# Designing a minibinder for a Pasteurellaceae IPExxxVDY family protein

An exposed phenylalanine, flanked by acidic residues, marks the site on this target, an IPExxxVDY family protein from Pasteurellaceae. A 73-residue helical minibinder lies across the surrounding strands. Every gain, loss or neutral effect below is a computational estimate, and the structures are likewise computed rather than measured.

Target sequence: MKKFVGDINIFLNALGEKQGSNLILKAISIVATDFEVEYFECDNIQHTYFHFFKRGVDFVFSKNNDSEFLESIFFYVNKYNNEYYEYPFLEQLFLELDNKFTQNDLIVKFGKPEAYSDNWIRYSINNKYVHFEFNELKELSQITLFIK

Starting binder: QERRFYRRIQFFARFMARRLLRRNDDDDDDLDEDEIRAIIRRFLRNNLGGDGDDEELVDFIFYEVQIYRRIYQ

The predicted pose of the binder on its target:
């Protein structure tokens, strides 16, 4: 698999970091200057969401012992959800794709994915994951960055 | 209001999908479909003010859980 180029590396570096770290602050600054915070709890397990509704982004933090770490980042692209606008900086996110995001475009540029199906492709880098989701028209609809 | 309702479903679906992945890794107990649906009904009653007997809504949430499971697996 070839190396990613663009803002993607800033977001990947932020994964696993504690809330408030400089790496997360750098990632936030690419997206917007403000966000809404929402808390979710189920079965005594807590998540914190940073919602960037006007930029099509969610940061999801999971609590591990005494600290919250950035577990995943969601980028909403061509997704029919009235709450979020589309992420506007896809070209800067993956510079080498030149805004070409079909499944074939990804395979040509980045090589064989770690896992795939008809409607998604996933890549793995140092135990971090980049998941590309496609709609019924084969258009990119969502990118998810996460750690397991 | 409707947007908030669906957002809370997405939070639950993501949470549940990750929980199911971790339980499989521990090799303790696998939750079957009926157990997952029971948890969904409990979530609806306790967190969304919904009727846990709305089987169409339970089915929708179960489907959403399966979507996020494929992302994390």
């Amino acid at each position: 698999m070839k190396k990613f180029v663009g803002d993607i590396n800033i977001f990947l570096n932020a994964l696993g970091e504690k809330q408030g770290s400089n790496l997360i602050l750098k990632a936030i600054s690419i997206v917007a200057t403000d966000f809404e915070v929402e808390y979710f709890e189920c079965d005594n397990i807590q998540h914190t969401y940073f919602h960037f509704f006007k930029r099509g982004v969610d940061f999801v933090f999971s609590k591990n012992n005494d600290s919250e770490f950035l577990e995943s980042i969601f980028f909403y692209v061509n997704k029919y959800n009235n709450e979020y606008y589309e992420y506007p900086f896809l070209e800067q996110l993956f510079l080498e794709l030149d805004n070409k995001f079909t499944q074939n475009d990804l395979i040509v540029k980045f090589g064989k994915p770690e896992a795939y199906s008809d409607n998604w492709i996933r890549y793995s880098i140092n135990n971090k994951y980049v998941h590309f989701e496609f709609n019924e028209l084969k258009e990119l609809s969502q990118i998810t960055l996460f750690i397991k | 209001q409707e947007r908030r309702f669906y957002r809370r479903i997405q939070f639950f679906a993501r949470f549940m999908a990750r929980r199911l992945l971790r339980r499989n890794d521990d090799d303790d107990d696998d939750l079957d479909e009926d157990e997952i649906r029971a948890i969904i009904r409990r979530f609806l009653r306790n967190n969304l003010g919904g009727d846990g007997d709305d089987e169409e809504l339970v089915d929708f949430i179960f489907y959403e859980v399966q979507i996020y499971r494929r992302i994390y697996q």

That phenylalanine is target F40, initially covered by binder F11 and F15 from helix 1 and F43 from helix 2. Arginines along helix 1 pair with target carboxylates, while the end of helix 3 meets target R122 and F146.

Mutations always refer to the binder. Each variant is built on and compared with the reference, meaning the best design so far.

## 1. R3->Q, F11->D, Y68->F

Our model estimates that R3->Q, F11->D and Y68->F together diminish binding. Binder F11 normally sits against target E38, F40, Y49 and H51, so aspartate would replace aromatic packing with a charge beside a glutamate. That is a plausible cause, but the variant has no reliable pose and the mutations cannot be separated.

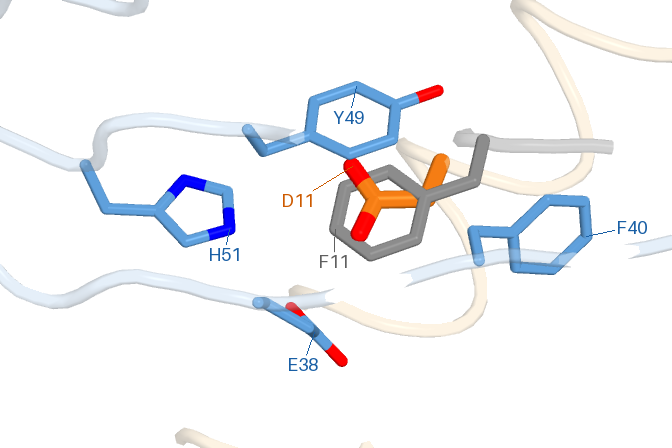
F11->D near target E38, F40, Y49 and H51, with the old side chain gray, the new one orange and target residues blue. These views use one predicted model apiece and draw its polar contacts as dashes; the discussion ignores those that don't recur across predictions.

## 2. F12->I, R70->V

Combining F12->I with R70->V appears detrimental to predicted binding. In the reference, binder F12 touches target C42, and binder R70 makes a backbone hydrogen bond to target R122. Both replacements are beta-branched, which helices tend to dislike, though no dependable structure supports that explanation.

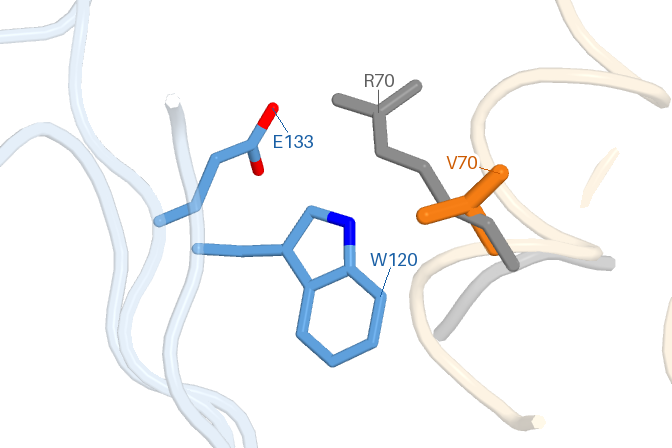
R70->V beside target W120 and E133.

## 3. R14->E

Our calculations indicate that R14->E disfavors complex formation. This helix 1 arginine forms a salt bridge with target D58, rests on F74 and hydrogen bonds to Y76. The new pose is uncertain, but reversing the charge probably turns attraction to D58 into repulsion.

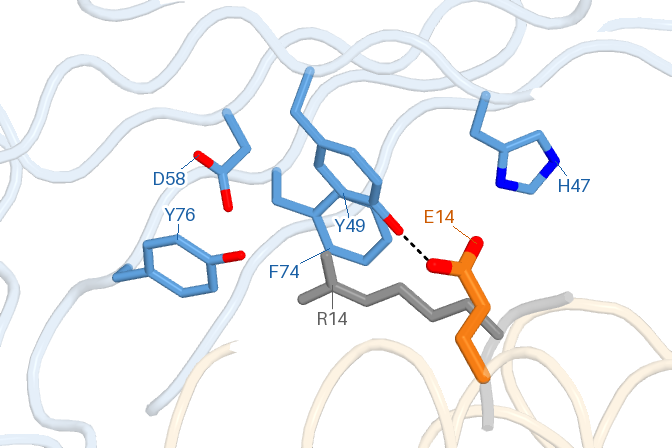
R14->E among target D58, F74 and Y76.

## 4. R7->K, F12->S

With R7->K and F12->S, modelled binding appears diminished. Binder R7 bridges target E38 and E83 while lying against H51 and F53. Lysine keeps the charge but lacks the flat guanidinium group, and serine offers target C42 little to pack against. Either could matter.

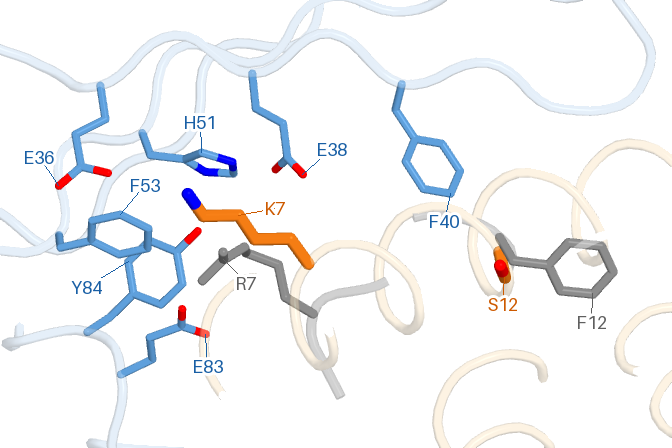
R7->K and F12->S with target E38, F40, F53 and E83.

## 5. R8->A, F11->L, R18->K

The model estimates that R8->A, F11->L and R18->K weaken binding. Binder R8 pairs with target E38, and binder R18 links target E71 to the I147 backbone. Alanine cannot form a salt bridge, lysine has less reach, and leucine removes the ring beside target F40. Without a trustworthy pose, their shares of the loss are unknown.

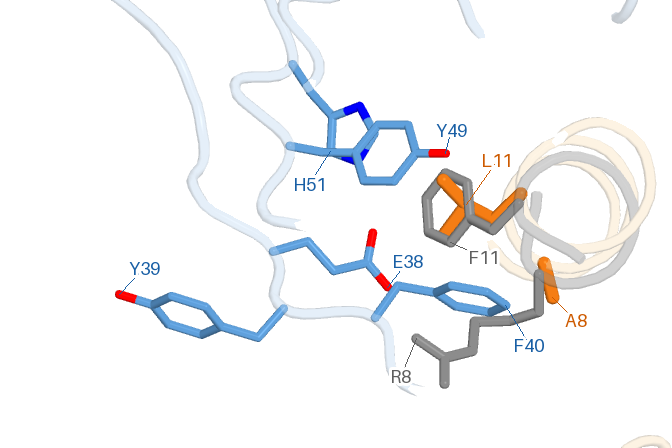
F11->L and R8->A near target E38, Y39, F40 and Y49.

## 6. R14->Q, R18->I, R19->Y

The set R14->Q, R18->I and R19->Y looks harmful to predicted binding. These helix 1 arginines pair with target D58, E71 and D43, respectively. Neutralizing them all at once presumably makes the helix a poorer match for this acidic surface.

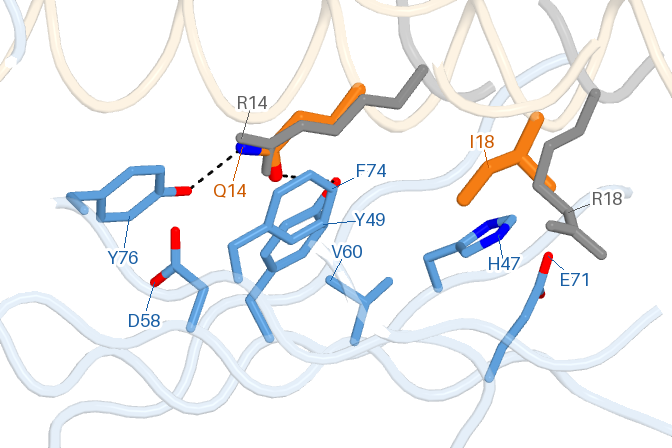
R14->Q and R18->I with target D58, E71, F74 and Y76.

## 7. R14->W, Y68->F

By our calculations, R14->W with Y68->F disfavors the complex. Binder Y68 only grazes target F74, so suspicion falls on position 14. Tryptophan gives up the salt bridge to target D58 and may be too bulky to fit, although its placement is unresolved.

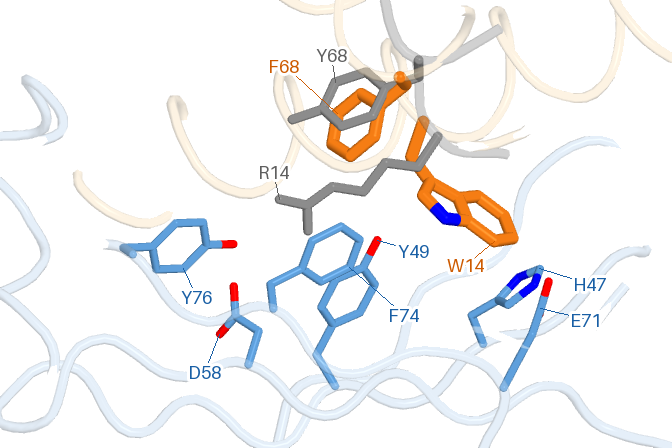
R14->W and Y68->F around target Y49, D58, F74 and Y76.

## 8. R18->K, R19->N

In the presence of R18->K and R19->N, computed binding appears reduced. Asparagine removes the charge that pairs with target D43. Lysine could still attract target E71, but may struggle to reach the I147 backbone at the same time, as arginine does.

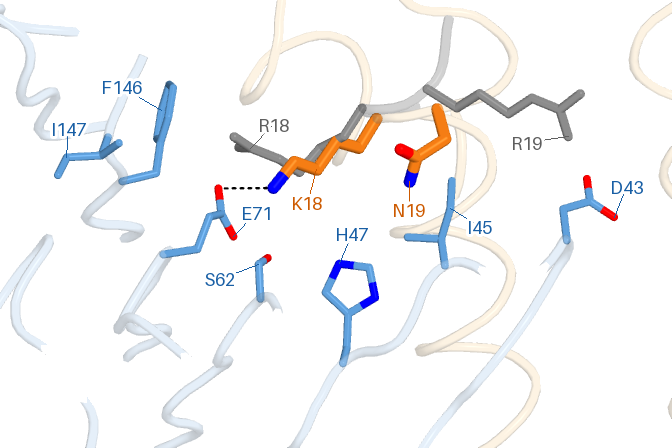
R18->K and R19->N near target D43, E71 and I147.

## 9. R18->Y, I71->Y

Our model estimates that R18->Y plus I71->Y sharply diminishes binding. Binder I71, on helix 3, nestles against target H131, T144 and F146, where tyrosine may be too large. Binder R18 also loses the charge that engages target E71, so the size of the drop may reflect damage to separate anchors.

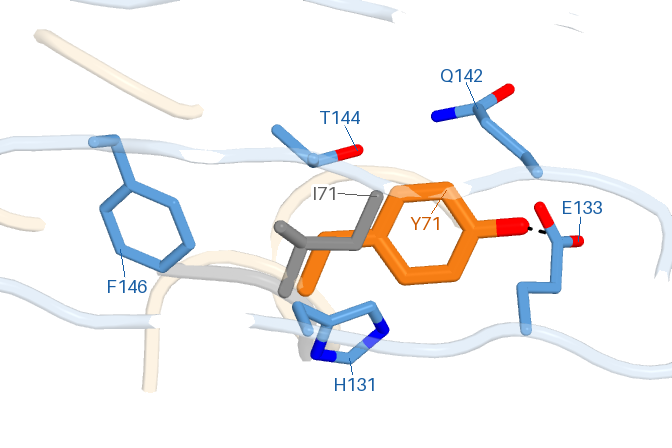
I71->Y against target H131, T144 and F146.

## 10. R3->E, R7->Y

Pairing R3->E with R7->Y appears detrimental to modelled binding. Both arginines contact target E83, and binder R7 also pairs with target E38. No clear pose emerges, but making the start of helix 1 more negative seems a poor fit for these carboxylates.

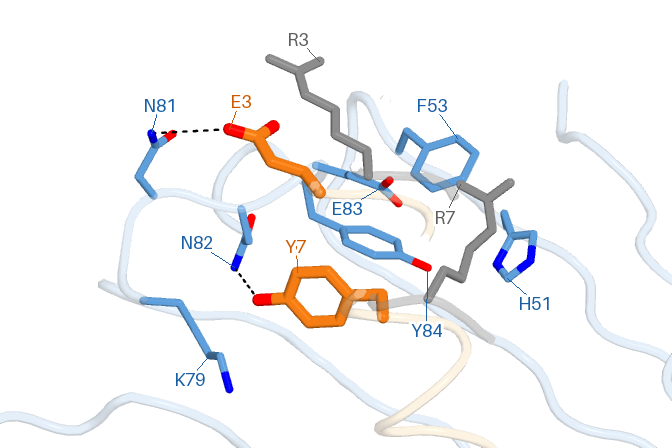
R7->Y and R3->E near target H51, F53, N82 and E83.

## 11. Y68->F, R70->H

The calculations indicate that Y68->F with R70->H works against complex formation, so the starting design remains the reference. The original helix 3 residues brush target F74 and make a backbone hydrogen bond to target R122. Either replacement could in principle do the same, so these contacts do not explain the loss.

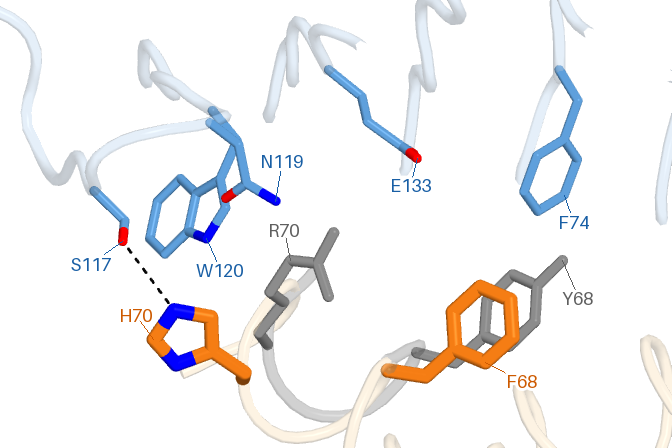
R70->H and Y68->F with target F74, W120 and E133.

## 12. Y72->F

With Y72->F, predicted binding appears enhanced. The ring at the end of helix 3 packs against target F146 before and after, while binder Q73 loses a backbone hydrogen bond to target K148. The contacts show no obvious gain, but removing the hydroxyl may lower the cost of burying the ring. This variant becomes the reference.

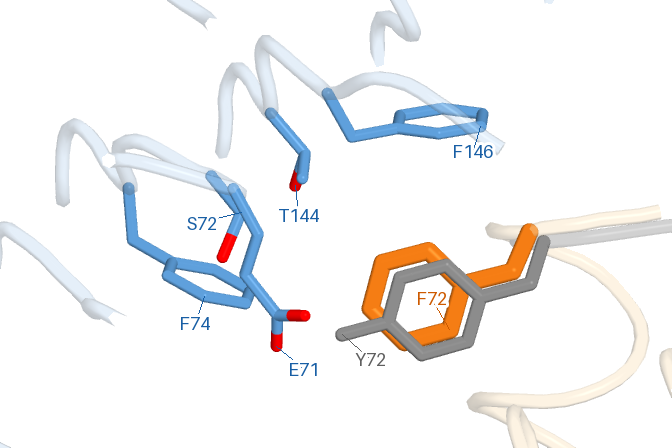
Y72->F beside target F74, T144 and F146.

## 13. R14->E

On the new reference, our model estimates that R14->E greatly diminishes binding. Here the arginine hydrogen bonds to target Y49 and Y76, besides pairing with D58 and touching F74. As in variant 3, an acid facing target D58 is the likely problem.

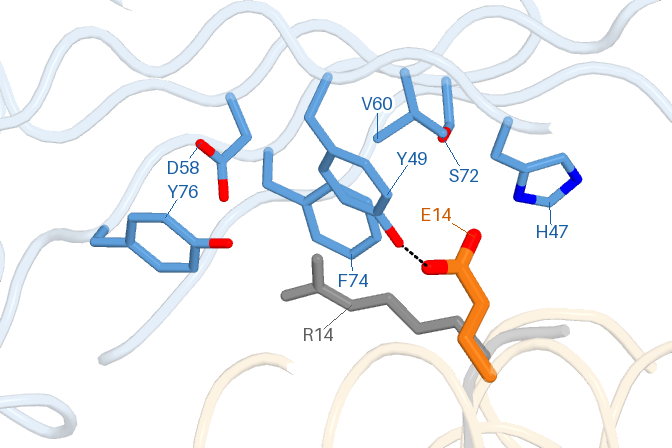
R14->E among target Y49, D58, F74 and Y76.

## 14. R3->H, F15->Y

Together, R3->H and F15->Y appear beneficial to computed binding. Binder H3 keeps the contact with target E83. Binder Y15 leaves target F40 but stays against C42, I45 and H47, and adds a hydrogen bond to D43. Binder Q73 also regains its bond to target K148.

Tyrosine seems well suited to a hydrophobic patch with an acidic rim, though its effect is not isolated. Both mutations carry forward.

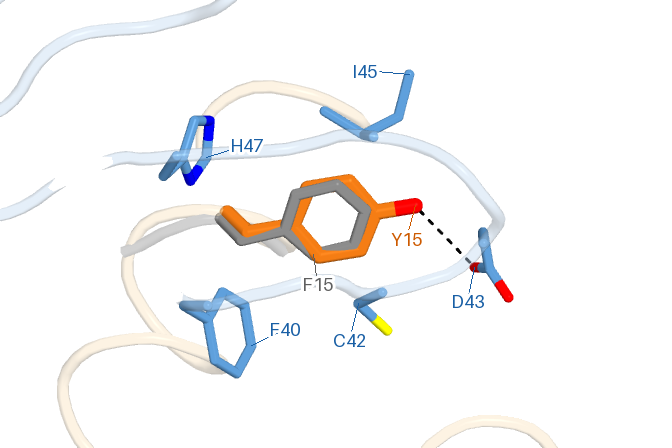
F15->Y with target F40, C42, D43, I45 and H47.

## 15. Q10->R, R14->Y

Our calculations indicate that Q10->R with R14->Y favors complex formation. Binder Q10 has no stable partner, whereas R10 forms a salt bridge with target E83. Binder Y14 trades the hydrogen bonds to target Y49 and Y76 for bonds to E71 and S72, and packs against H47, V60 and F74.

Position 14 therefore need not be positive, at least alongside R10. Tyrosine may combine shape and hydrogen bonding in a way that glutamate, glutamine and tryptophan cannot. Both mutations join the reference.

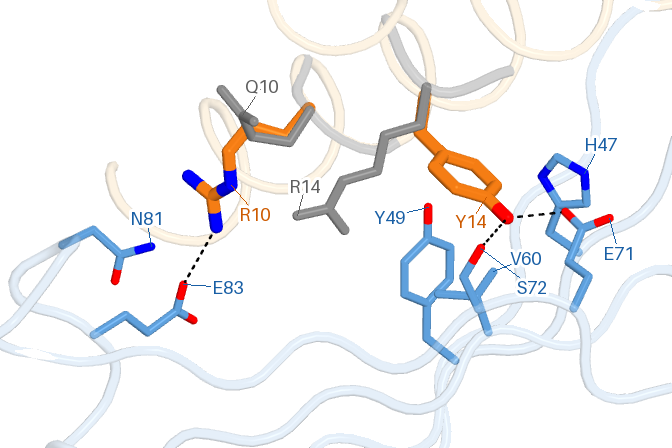
R14->Y and Q10->R with target H47, V60, E71, S72 and E83.

## 16. Y68->F

With Y68->F alone, modelled binding appears essentially unaffected. Either ring rests on target F74, and a new salt bridge between binder R42 and target D43 brings no evident benefit. The hydroxyl looks dispensable, suggesting that the accompanying mutations drive the losses in variants 1, 7 and 11. The reference keeps Y68.

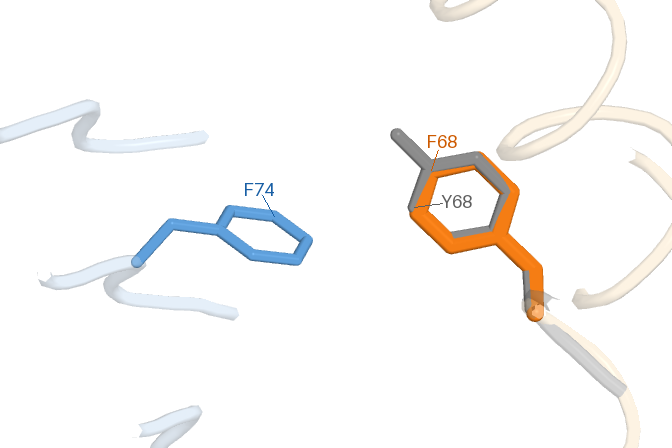
Y68->F beside target F74.

## 17. N47->D, R70->H, F72->Y

The model estimates that N47->D, R70->H and F72->Y strongly reduce binding. In the reference, binder R70 lies on target W120, pairs with E133 and makes a backbone hydrogen bond to R122. Histidine merely skims target S117 and W120.

Binder D47 brings a charge to the edge of target F40, and binder F11 loses contact with target E38 and F40. Binder Y72 gains a hydrogen bond to target T144, but reverses the favorable change of variant 12. Any of the three could contribute, and none is kept.

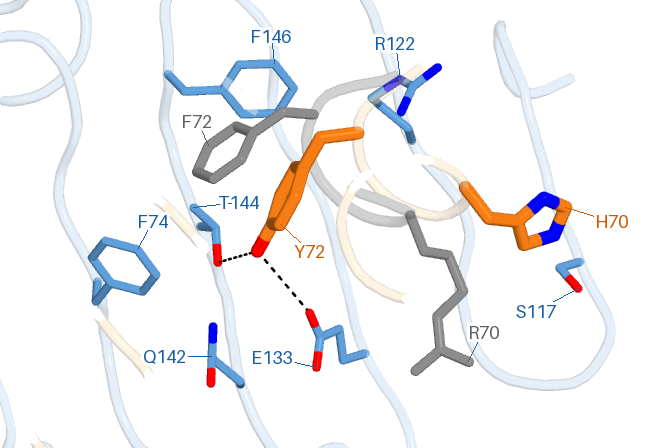
F72->Y and R70->H near target R122, E133, T144 and F146.

## 18. R7->K, F72->N

R7->K with F72->N appears highly detrimental to predicted binding. Small, polar asparagine is unlikely to replace a ring against target T144 and F146, and lysine may again fail to span target E38 and E83. Both explanations are inferences, since the complex cannot be placed reliably.

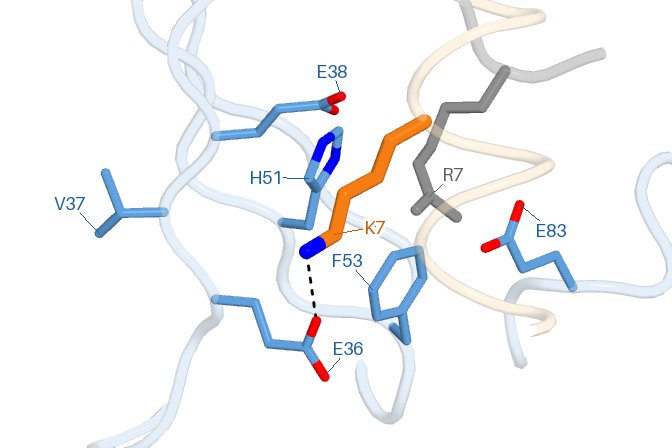
R7->K among target E38, H51, F53 and E83.

## 19. F12->L, F43->K, N47->V

Our calculations indicate that F12->L, F43->K and N47->V jointly favor the complex. On helix 2, position 43 moves off target F40, and its new lysine touches C42 and forms a salt bridge with D43. Binder V47 now covers target F40, where asparagine has no lasting contact, and binder L12 keeps F40 while releasing C42.

Binder R8 loses its bonds to target E38 and Y39, but placing aliphatic groups on the ring and a cation by the acid apparently outweighs that. All three mutations are kept.

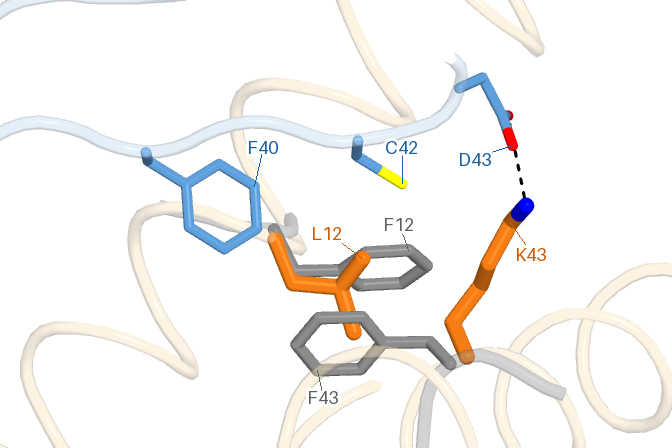
F12->L and F43->K with target F40, C42 and D43.

## What this target wants from a binder

Variant 19 is the best design overall, with a confidently modelled interface and far better predicted binding than the start. It carries R3->H, Q10->R, F12->L, R14->Y, F15->Y, F43->K, N47->V and Y72->F.

Final binder: QEHRFYRRIRFLAYYMARRLLRRNDDDDDDLDEDEIRAIIRRKLRNVLGGDGDDEELVDFIFYEVQIYRRIFQ

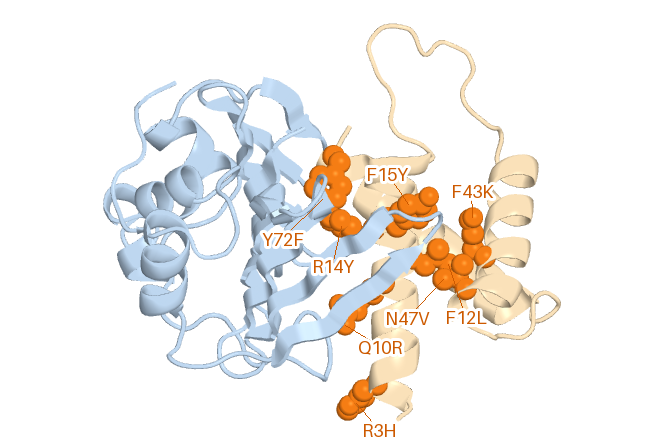
The final complex, with the target pale blue, the binder pale orange and side chains that differ from the start as orange spheres.

The predictions favor a hydrophobic cover over target F40, supplied by binder F11, L12 and V47. Beside it, they favor tyrosines at binder positions 14 and 15, whose rings pack around target H47 while they hydrogen bond to target E71, S72 and D43.

Around this core, they favor positive side chains: binder R7 between target E38 and E83, binder R10 at target E83, binder R18 and R19 at target E71, and binder K43 at target D43. On helix 3, the preferred anchor is binder R70 against target W120 and E133, followed by nonpolar I71 and F72 on target T144 and F146. Binder position 68 accepts tyrosine or phenylalanine.

The clearest things to avoid, on these predictions, are glutamate at binder position 14 and a ring hydroxyl at 72, since each comparison is isolated. Combined mutations also argue, less directly, against acids at 3, 11 or 47, a bulky ring at 71, and replacing arginine at 7, 18 or 70.